User: How does this antibody Fv sit on its target, translation initiation factor 2 subunit beta from Staphylothermus marinus?

Target: MTRRIRDYKFEELLERAYSKLPARTVSKETFEVPRAEVMFVGGKTLILNFKQITDVINRDPKILQRYFVKELGVPAYMNESGQLILQGRFSSHVINRLIDLFVKKYVICPTCGSRFTKLIKKGKVFILKCEACGAETTLEAF

Starting design: VH: QITLKESGPTLVKPTQTLTLTCTVSGFSLTEYGVHWIRQPPGKALEWLGVIFLSGKTKYNAAFMSRLTITKDNSKNQVVLTMNNMDPVDTATYYCARTLRYTTTAGYWGQGTLVTVSS VL: DIQMTQSPSSLSASVGDRVTITCKASQDVADAVAWYQQKPGKAPKLLIYDASKRNTGVPDRFSGSGYGTDFTFTISSLQPEDIATYFCQQALRYPLTFGQGTKLEIK

Structure prediction before any mutation:
């Protein structure tokens, strides 16, 4: 049993924080990204279509998995069916909000707005390289 | 409703400078870039350049020595300036906005025909 | 720069025919290809984006396929109103480049 009452209260605080971010910016910018299909099993959250989401955004599933671990503060793993399993209960709104934030920062070129980018780890940073305009953006690694 | 509309002179003499204005509505120039694309009569489309949401520009190498694109975000205007016009520059000039997250031109102005002749 | 080579340059077909137009990219562009319809005196109209996705309001008879360098645009049953020039565009990287166009006429 890896969950405590304190961890559950933390998840509720994350829910409120992420629900207050501007929905207009997130929803408009990611309308082509599949919405997370979320299911609760015990104290865990399953993202059933996790592999599909990462395929659409063209990112290694492990990178988005690590992003969830960083942002939610809970362990995560991906099963053989391509589903992500999070240790904690997180609403589909919070999960989709995190996906949209990840896409905006780590997938979309801040110079030209294209999604055709690569994320390259160099030491302690990521380099977001845009294939469309050639711009390179240094981002904080996770 | 997303719209783009080109305005400016329709007749220019050789060597003169062309200035066209693209007036946009239904979206913010801080969120999307605007492209200039031209089409000589009966010929293929030619991409001229873009001003990105960031304000940075990229130009077609064939035109970059005489091409400038600027914008005013608060006025919803993007301006194309093209120096040293020649009769071969006779074309319909379009401004266009991409679909979100791509370089696909999903929204086009009606275009304005610019004739370059003596 | 990525060149888009389109064929045929012109095509004549009867109402009800299946029409196929191809576009070849000089470099791998994944699925980043769009198809446009342009009628005389009008701005281009986007029909297909991301190689196979129909734009809003585009009839089901228009379709696209392909990945990498070889792309196909199809009109499953030609209608009289489909008389136009059709062209492809690679949407992967700048500079944006377009196919030369295919002029479609009805017999």
């Amino acid at each position: 049993m890896t969950r405590r009452i304190r961890d559950y209260k933390f998840e509720e605080l994350l829910e409120r924080a992420y629900s207050k971010l501007p929905a207009r910016t997130v929803s408009k910018e990611t309308f082509e990204v599949p919405r997370a299909e979320v299911m609760f099993v015990g104290g865990k959250t399953l993202i059933l279509n996790f592999k599909q989401i990462t395929d659409v955004i063209n990112r290694d599933p492990k990178i988005l998995q690590r992003y969830f671990v960083k942002e939610l503060g809970v362990p995560a793993y991906m099963n053989e069916s391509g589903q992500l399993i999070l240790q904690g209960r997180f609403s589909s709104h919070v999960i989709n909000r995190l996906i949209d934030l990840f896409v905006k920062k780590y997938v979309i070129c801040p110079t030209c707005g294209s999604r055709f980018t690569k994320l390259i780890k160099k030491g302690k940073v990521f380099i977001l390289k845009c294939e469309a305009c050639g711009a390179e953006t240094t981002l904080e690694a996770f | 409703q997303i719209t783009l509309k080109e305005s400016g002179p329709t007749l220019v003499k050789p060597t003169q400078t062309l200035t066209l204005t693209c007036t946009v509505s239904g979206f913010s120039l801080t969120e999307y870039g605007v492209h200039w694309i031209r089409q000589p009569p009966g010929k293929a489309l030619e991409w001229l350049g873009v001003i990105f949401l960031s304000g940075k520009t990229k130009y077609n190498a064939a035109f970059m020595s005489r091409l400038t694109i600027t914008k005013d975000n608060s006025k919803n205007q993007v301006v194309l300036t093209m120096n040293n016009m020649d009769p071969v520059d006779t074309a319909t000039y379009y401004c266009a906005r991409t679909l979100r997250y791509t370089t696909t031109a999903g929204y086009w102005g009606q275009g304005t025909l610019v004739t370059v002749s003596s | 720069d990525i060149q888009m080579t389109q064929s045929p340059s012109s095509l004549s077909a009867s109402v009800g025919d299946r029409v196929t137009i191809t576009c070849k990219a000089s470099q791998d562009v994944a699925d980043a290809v769009a198809w446009y319809q342009q009628k005389p005196g009008k701005a281009p109209k986007l029909l297909i984006y991301d190689a196979s996705k129909r734009n809003t309001g585009v009839p089901d008879r228009f379709s696209g396929s392909g990945y990498g360098t070889d792309f196909t645009f199809t009109i499953s049953s030609l209608q009289p109103e489909d008389i136009a020039t059709y062209f492809c565009q690679q949407a992967l990287r700048y500079p944006l480049t377009f196919g030369q166009g295919t002029k479609l006429e009805i017999k």

Reply: All structures and binding effects here are computed, not measured in a laboratory. Numbering is sequential along each chain; H: and L: mark the binder's heavy and light chains, and target residues have no prefix.

The Fv rests on target loops. CDR-H2 covers T111, C112 and C133, while H:Y101 in CDR-H3 lies against T30, I108 and R115 and pairs backbones with R115. The light chain meets F116 and A132, with salt bridges from L:D50 to R115 and from L:R93 to E131. Each round is compared with the parent sequence, the best design up to that point.

User: What does H:S54T + L:R93H do?

Reply: H:S54 hydrogen-bonds to the T111 backbone, and L:R93 touches A132 besides pairing with E131. Predicted binding is about unchanged, so the parent sequence stays. Threonine touches T111 without the hydrogen bond, and histidine trades the salt bridge for a bond to the E131 backbone. Neither lost interaction seems essential in this combination.

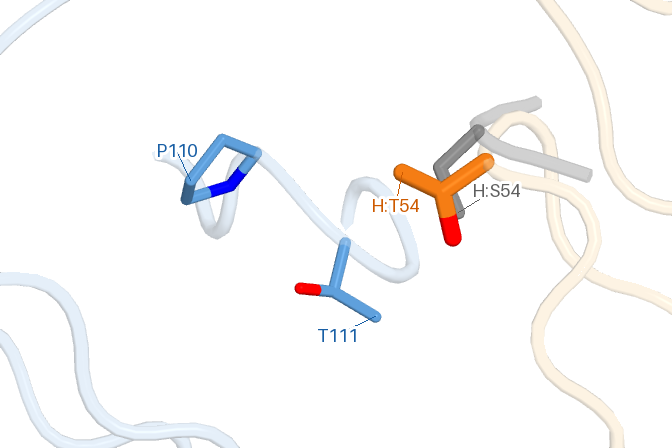
H:S54T is shown by target P110 and T111, with the old side chain gray, the new one orange and target residues blue. Throughout, dashed lines are the polar contacts of just the one model drawn; the description keeps to bonds found in a majority of the models.

User: What about L:A30R?

Reply: This CDR-L1 alanine has no stable contact with the target. The variant is predicted to bind better and becomes the parent sequence. Arginine reaches F116, so its long side chain probably helps by covering an aromatic surface beyond alanine's reach.

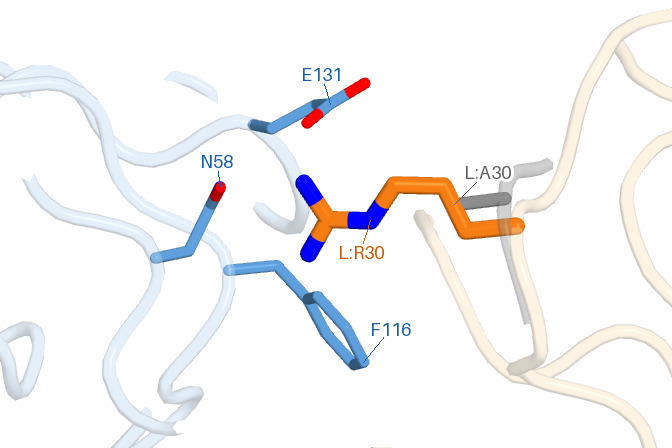
L:A30R appears with target N58, F116 and E131.

User: And H:Y107R + L:Y49N?

Reply: H:Y107 in CDR-H3 grazes E29, and the framework residue L:Y49 rests on T30. The pair comes out ahead in the prediction, and both replacements are carried forward. Neither new residue holds a contact with the target, so the contacts leave this gain unexplained.

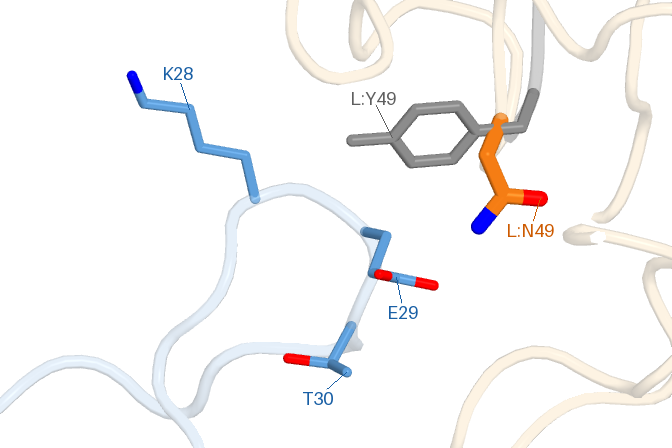
L:Y49N is drawn with target K28, E29 and T30.

User: How does H:L53V + H:K56T + H:K58I + H:Y101D fare?

Reply: In CDR-H2, H:L53 touches C112, H:K56 touches T111, and H:K58 bonds to the C133 backbone. H:Y101 lies against F31, I108 and R115. This variant is predicted to bind far worse and is dropped. It has no reliable pose from which to read contacts. Putting a charge beside hydrophobic F31 and I108 is a plausible cost, but the round does not isolate it.

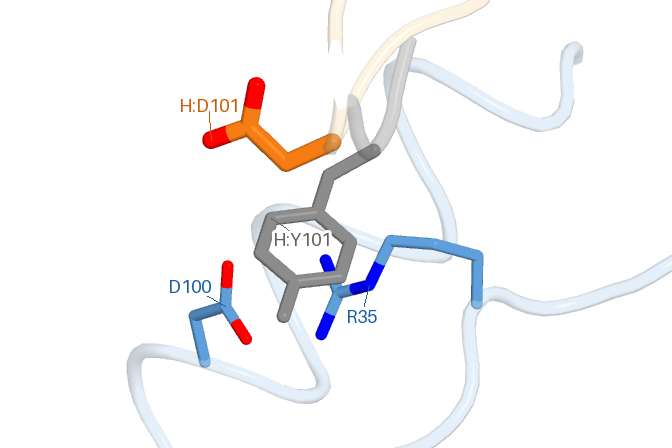
H:Y101D is shown with target R35 and D100, the old binder superimposed on the new pose.

User: What happens with H:R107Y + L:D31N + L:N49Y + L:Y94V?

Reply: H:R107 and L:N49, both without steady contacts, revert to tyrosine. L:D31 skims R115, while L:Y94 in CDR-L3 touches A132 and C133 and pairs backbones with A132. Predicted binding is slightly improved, making this the parent sequence.

Valine keeps the backbone bond, L:N31 brushes R115 and F116, and the restored tyrosines meet E29, H:Y107 only lightly. No single replacement can take the credit, though the earlier arginine and asparagine appear dispensable here.

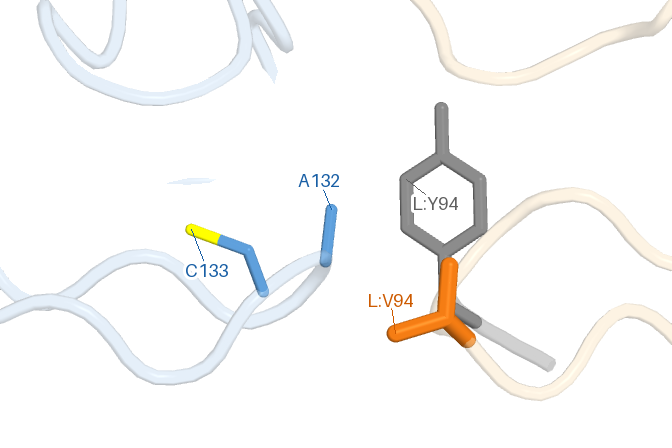
L:Y94V is seen beside target A132 and C133.

User: What does H:T103L change?

Reply: This CDR-H3 threonine only just reaches A132. Leucine scores slightly above it and is kept. It nestles against both C112 and A132, suggesting that a larger nonpolar side chain fills this spot more fully.

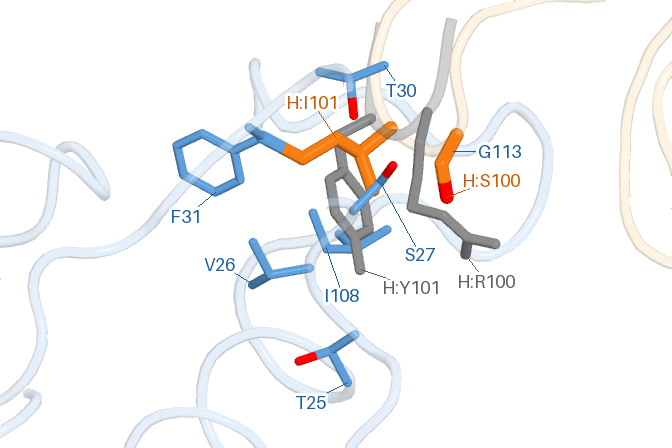
H:T103L is pictured with target C112 and A132.

User: How about H:L53V + H:T98Y + H:Y101W + L:L92V?

Reply: H:L53 covers T111 and C112, H:T98 has no regular partner, H:Y101 sits on F31 and I108, and L:L92 meets F116 and E131. The combination is predicted to bind more weakly and is set aside.

Tryptophan adds contacts with target V26 and V103, and H:Y98 bonds to the C112 backbone. However, H:V53 only brushes its loop, L:V92 loses E131, and H:L103 leaves A132. The added contacts may not repay the loosened packing.

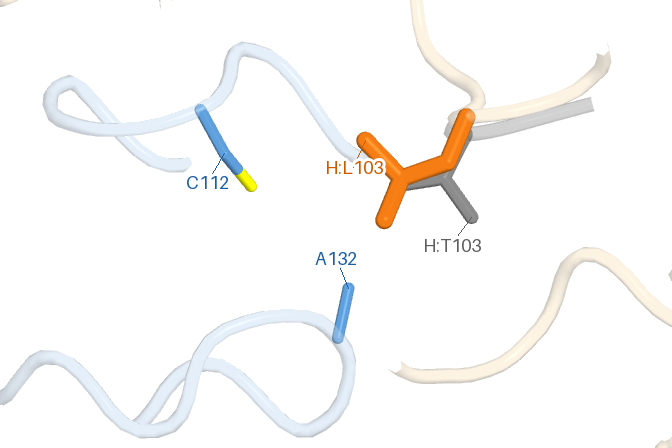
H:T103L, present in this round's parent sequence, is shown with target C112 and A132.



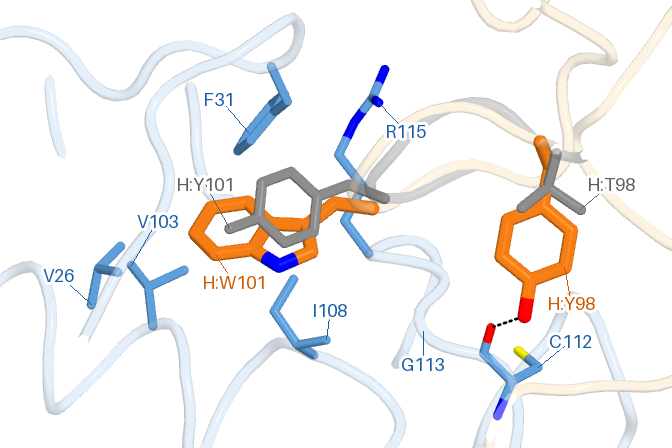
H:Y101W + H:T98Y appear among target V26, F31, V103, I108, C112, G113 and R115.

User: And H:T98S + H:T102S + L:V29I + L:N55F?

Reply: Of these, only H:T102 reaches the target, lightly, along G113 to F116. Predicted binding is reduced, so the parent sequence stands. H:S102 keeps those light contacts, H:S98 and L:I29 make no steady ones, and L:F55 meets E29. Meanwhile L:R30 loses a salt bridge it makes to E131 in the parent sequence, which may contribute, although the replacement responsible is unclear.

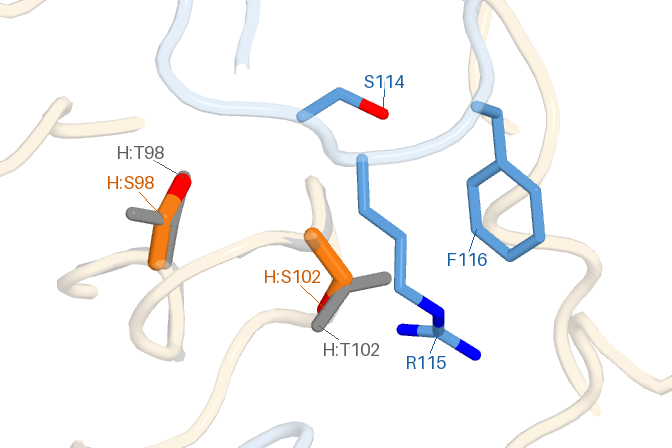
H:T102S + H:T98S are drawn with target S114, R115 and F116.

User: What comes of H:Y107R + L:R93N?

Reply: H:Y107 grazes E29, and L:R93 lies on E131 and A132, pairing with the glutamate's charge. The variant comes out slightly behind in the prediction and is not kept. H:R107 still grazes E29, while asparagine retains only A132. Reduced contact with E131 could matter, but the first round gives up that salt bridge at no evident cost.

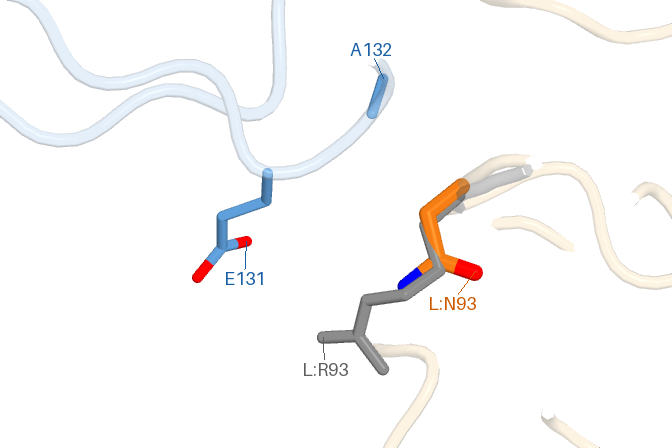
L:R93N is shown near target E131 and A132.

User: What about L:V94A?

Reply: L:V94 holds A132 through a bond between backbones. Predicted binding is essentially unchanged, and valine stays. Alanine makes the same bond, suggesting that the main chain matters more here than side-chain size.

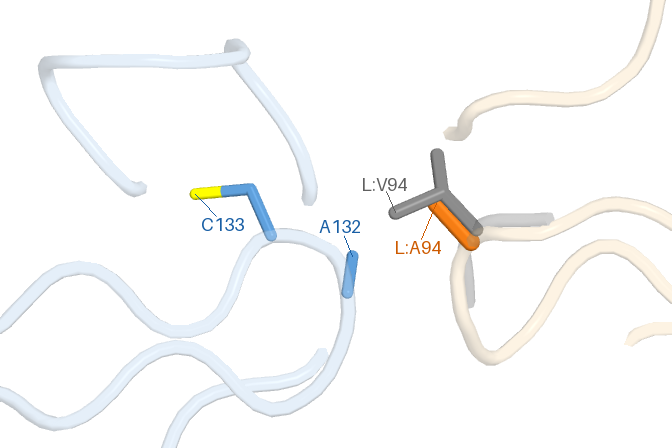
L:V94A appears beside target A132 and C133.

User: How does L:L92I + L:R93K compare?

Reply: L:L92 touches F116 and E131, next to the contacts of L:R93 with E131 and A132. The pair scores about level with the parent sequence, which is retained. Isoleucine preserves both of leucine's contacts, while lysine touches only A132. A similar hydrophobic shape seems to serve at L:92, and the neighboring salt bridge again looks optional.

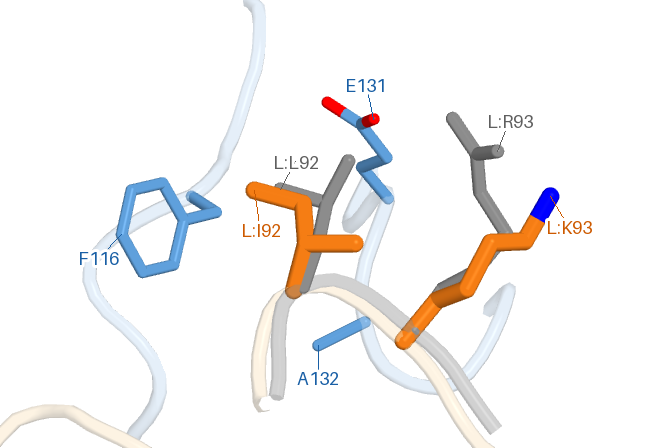
L:L92I + L:R93K are pictured with target F116, E131 and A132.

User: What does H:Y101F do?

Reply: The tyrosine rests on F31 and I108, its backbone bonded to that of R115. The variant is predicted to bind about equally well, so tyrosine remains. Phenylalanine reproduces these contacts, implying that the hydroxyl adds little.

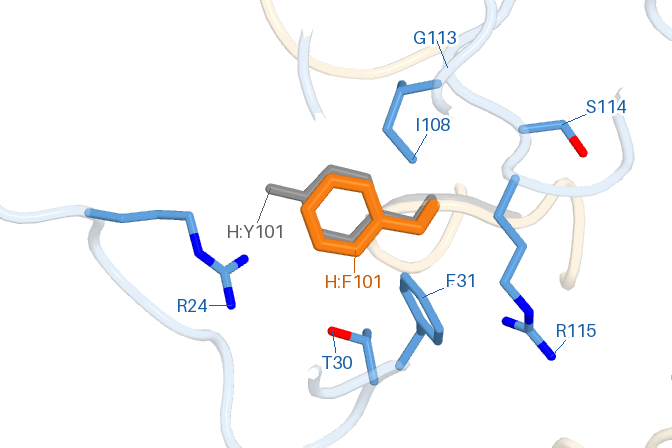
H:Y101F is shown among target residues including F31, I108 and R115.

User: And L:A32V?

Reply: This CDR-L1 alanine lies against F116. Predicted binding hardly moves, and the replacement is not adopted. Valine touches the same ring, while L:N31 loses a hydrogen bond to R115. There seems to be room for a little more bulk, with no net reward.

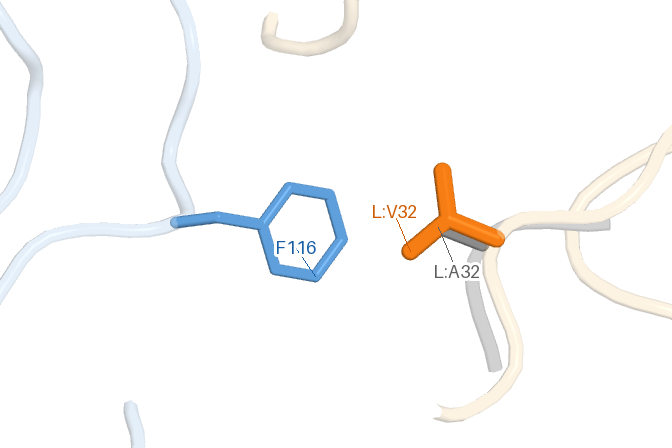
L:A32V is drawn next to target F116.

User: What happens with H:S54D?

Reply: H:S54 sits against T111 and hydrogen-bonds to its backbone. Aspartate is predicted to bind worse, so serine stays. It still touches and bonds to T111, but serine's bonds to the backbone are gone and H:K56 loses its T111 contact. Since threonine is tolerated in an earlier pair without a hydrogen bond, aspartate's charge or shape is the likelier problem.

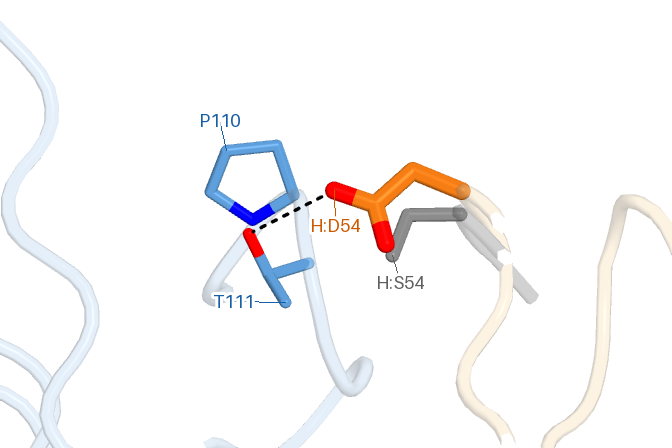
H:S54D appears with target P110 and T111.

User: What about H:Y101G?

Reply: This removes the ring that lies on F31 and I108. Predicted binding is reduced, and the parent sequence is kept. Glycine still pairs backbones with R115 but no longer touches either hydrophobic residue. Together with the phenylalanine result, this suggests that the ring's packing supplies something the backbone bond alone cannot.

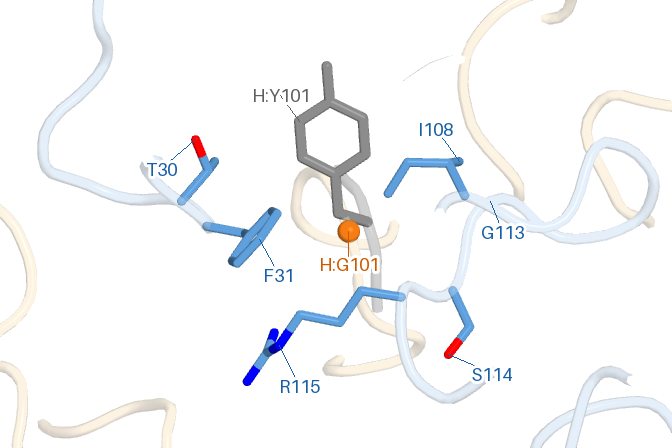
H:Y101G is seen with target residues including F31, I108 and R115.

User: Which design ranks highest overall?

Reply: The one carrying H:T103L + L:A30R + L:D31N + L:Y94V. It is predicted to bind far better than the start, with a confidently modelled interface.

Its sequence: VH: QITLKESGPTLVKPTQTLTLTCTVSGFSLTEYGVHWIRQPPGKALEWLGVIFLSGKTKYNAAFMSRLTITKDNSKNQVVLTMNNMDPVDTATYYCARTLRYTLTAGYWGQGTLVTVSS VL: DIQMTQSPSSLSASVGDRVTITCKASQDVRNAVAWYQQKPGKAPKLLIYDASKRNTGVPDRFSGSGYGTDFTFTISSLQPEDIATYFCQQALRVPLTFGQGTKLEIK

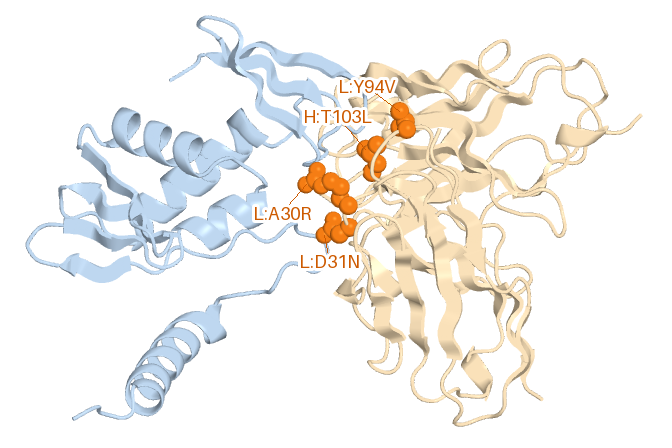
The whole complex shows the target in pale blue, the binder in pale orange and side chains that differ from the start as orange spheres.

User: What does this target want from a binder?

Reply: The predictions favor nonpolar packing on its loops, supported by backbone hydrogen bonds. Single replacements give the clearest evidence: tyrosine or phenylalanine at H:101 over F31 and I108, arginine at L:30 reaching F116 and E131, and, more modestly, leucine at H:103 against C112 and A132. A small neutral residue suits H:54 beside T111.

Around these, H:F52 and H:L53 cover T111 and C112, leucine or isoleucine at L:92 meets F116, and salt bridges join L:D50 to R115 and H:R97 to E29, though none of these is tested alone. L:32 and L:94 accept alanine or valine, and L:93 appears fairly tolerant.

The predictions argue against stripping the ring from H:101 or placing aspartate at H:54. They also disfavor every combination tried that changes H:53 and H:101 together, even one that reaches additional target residues.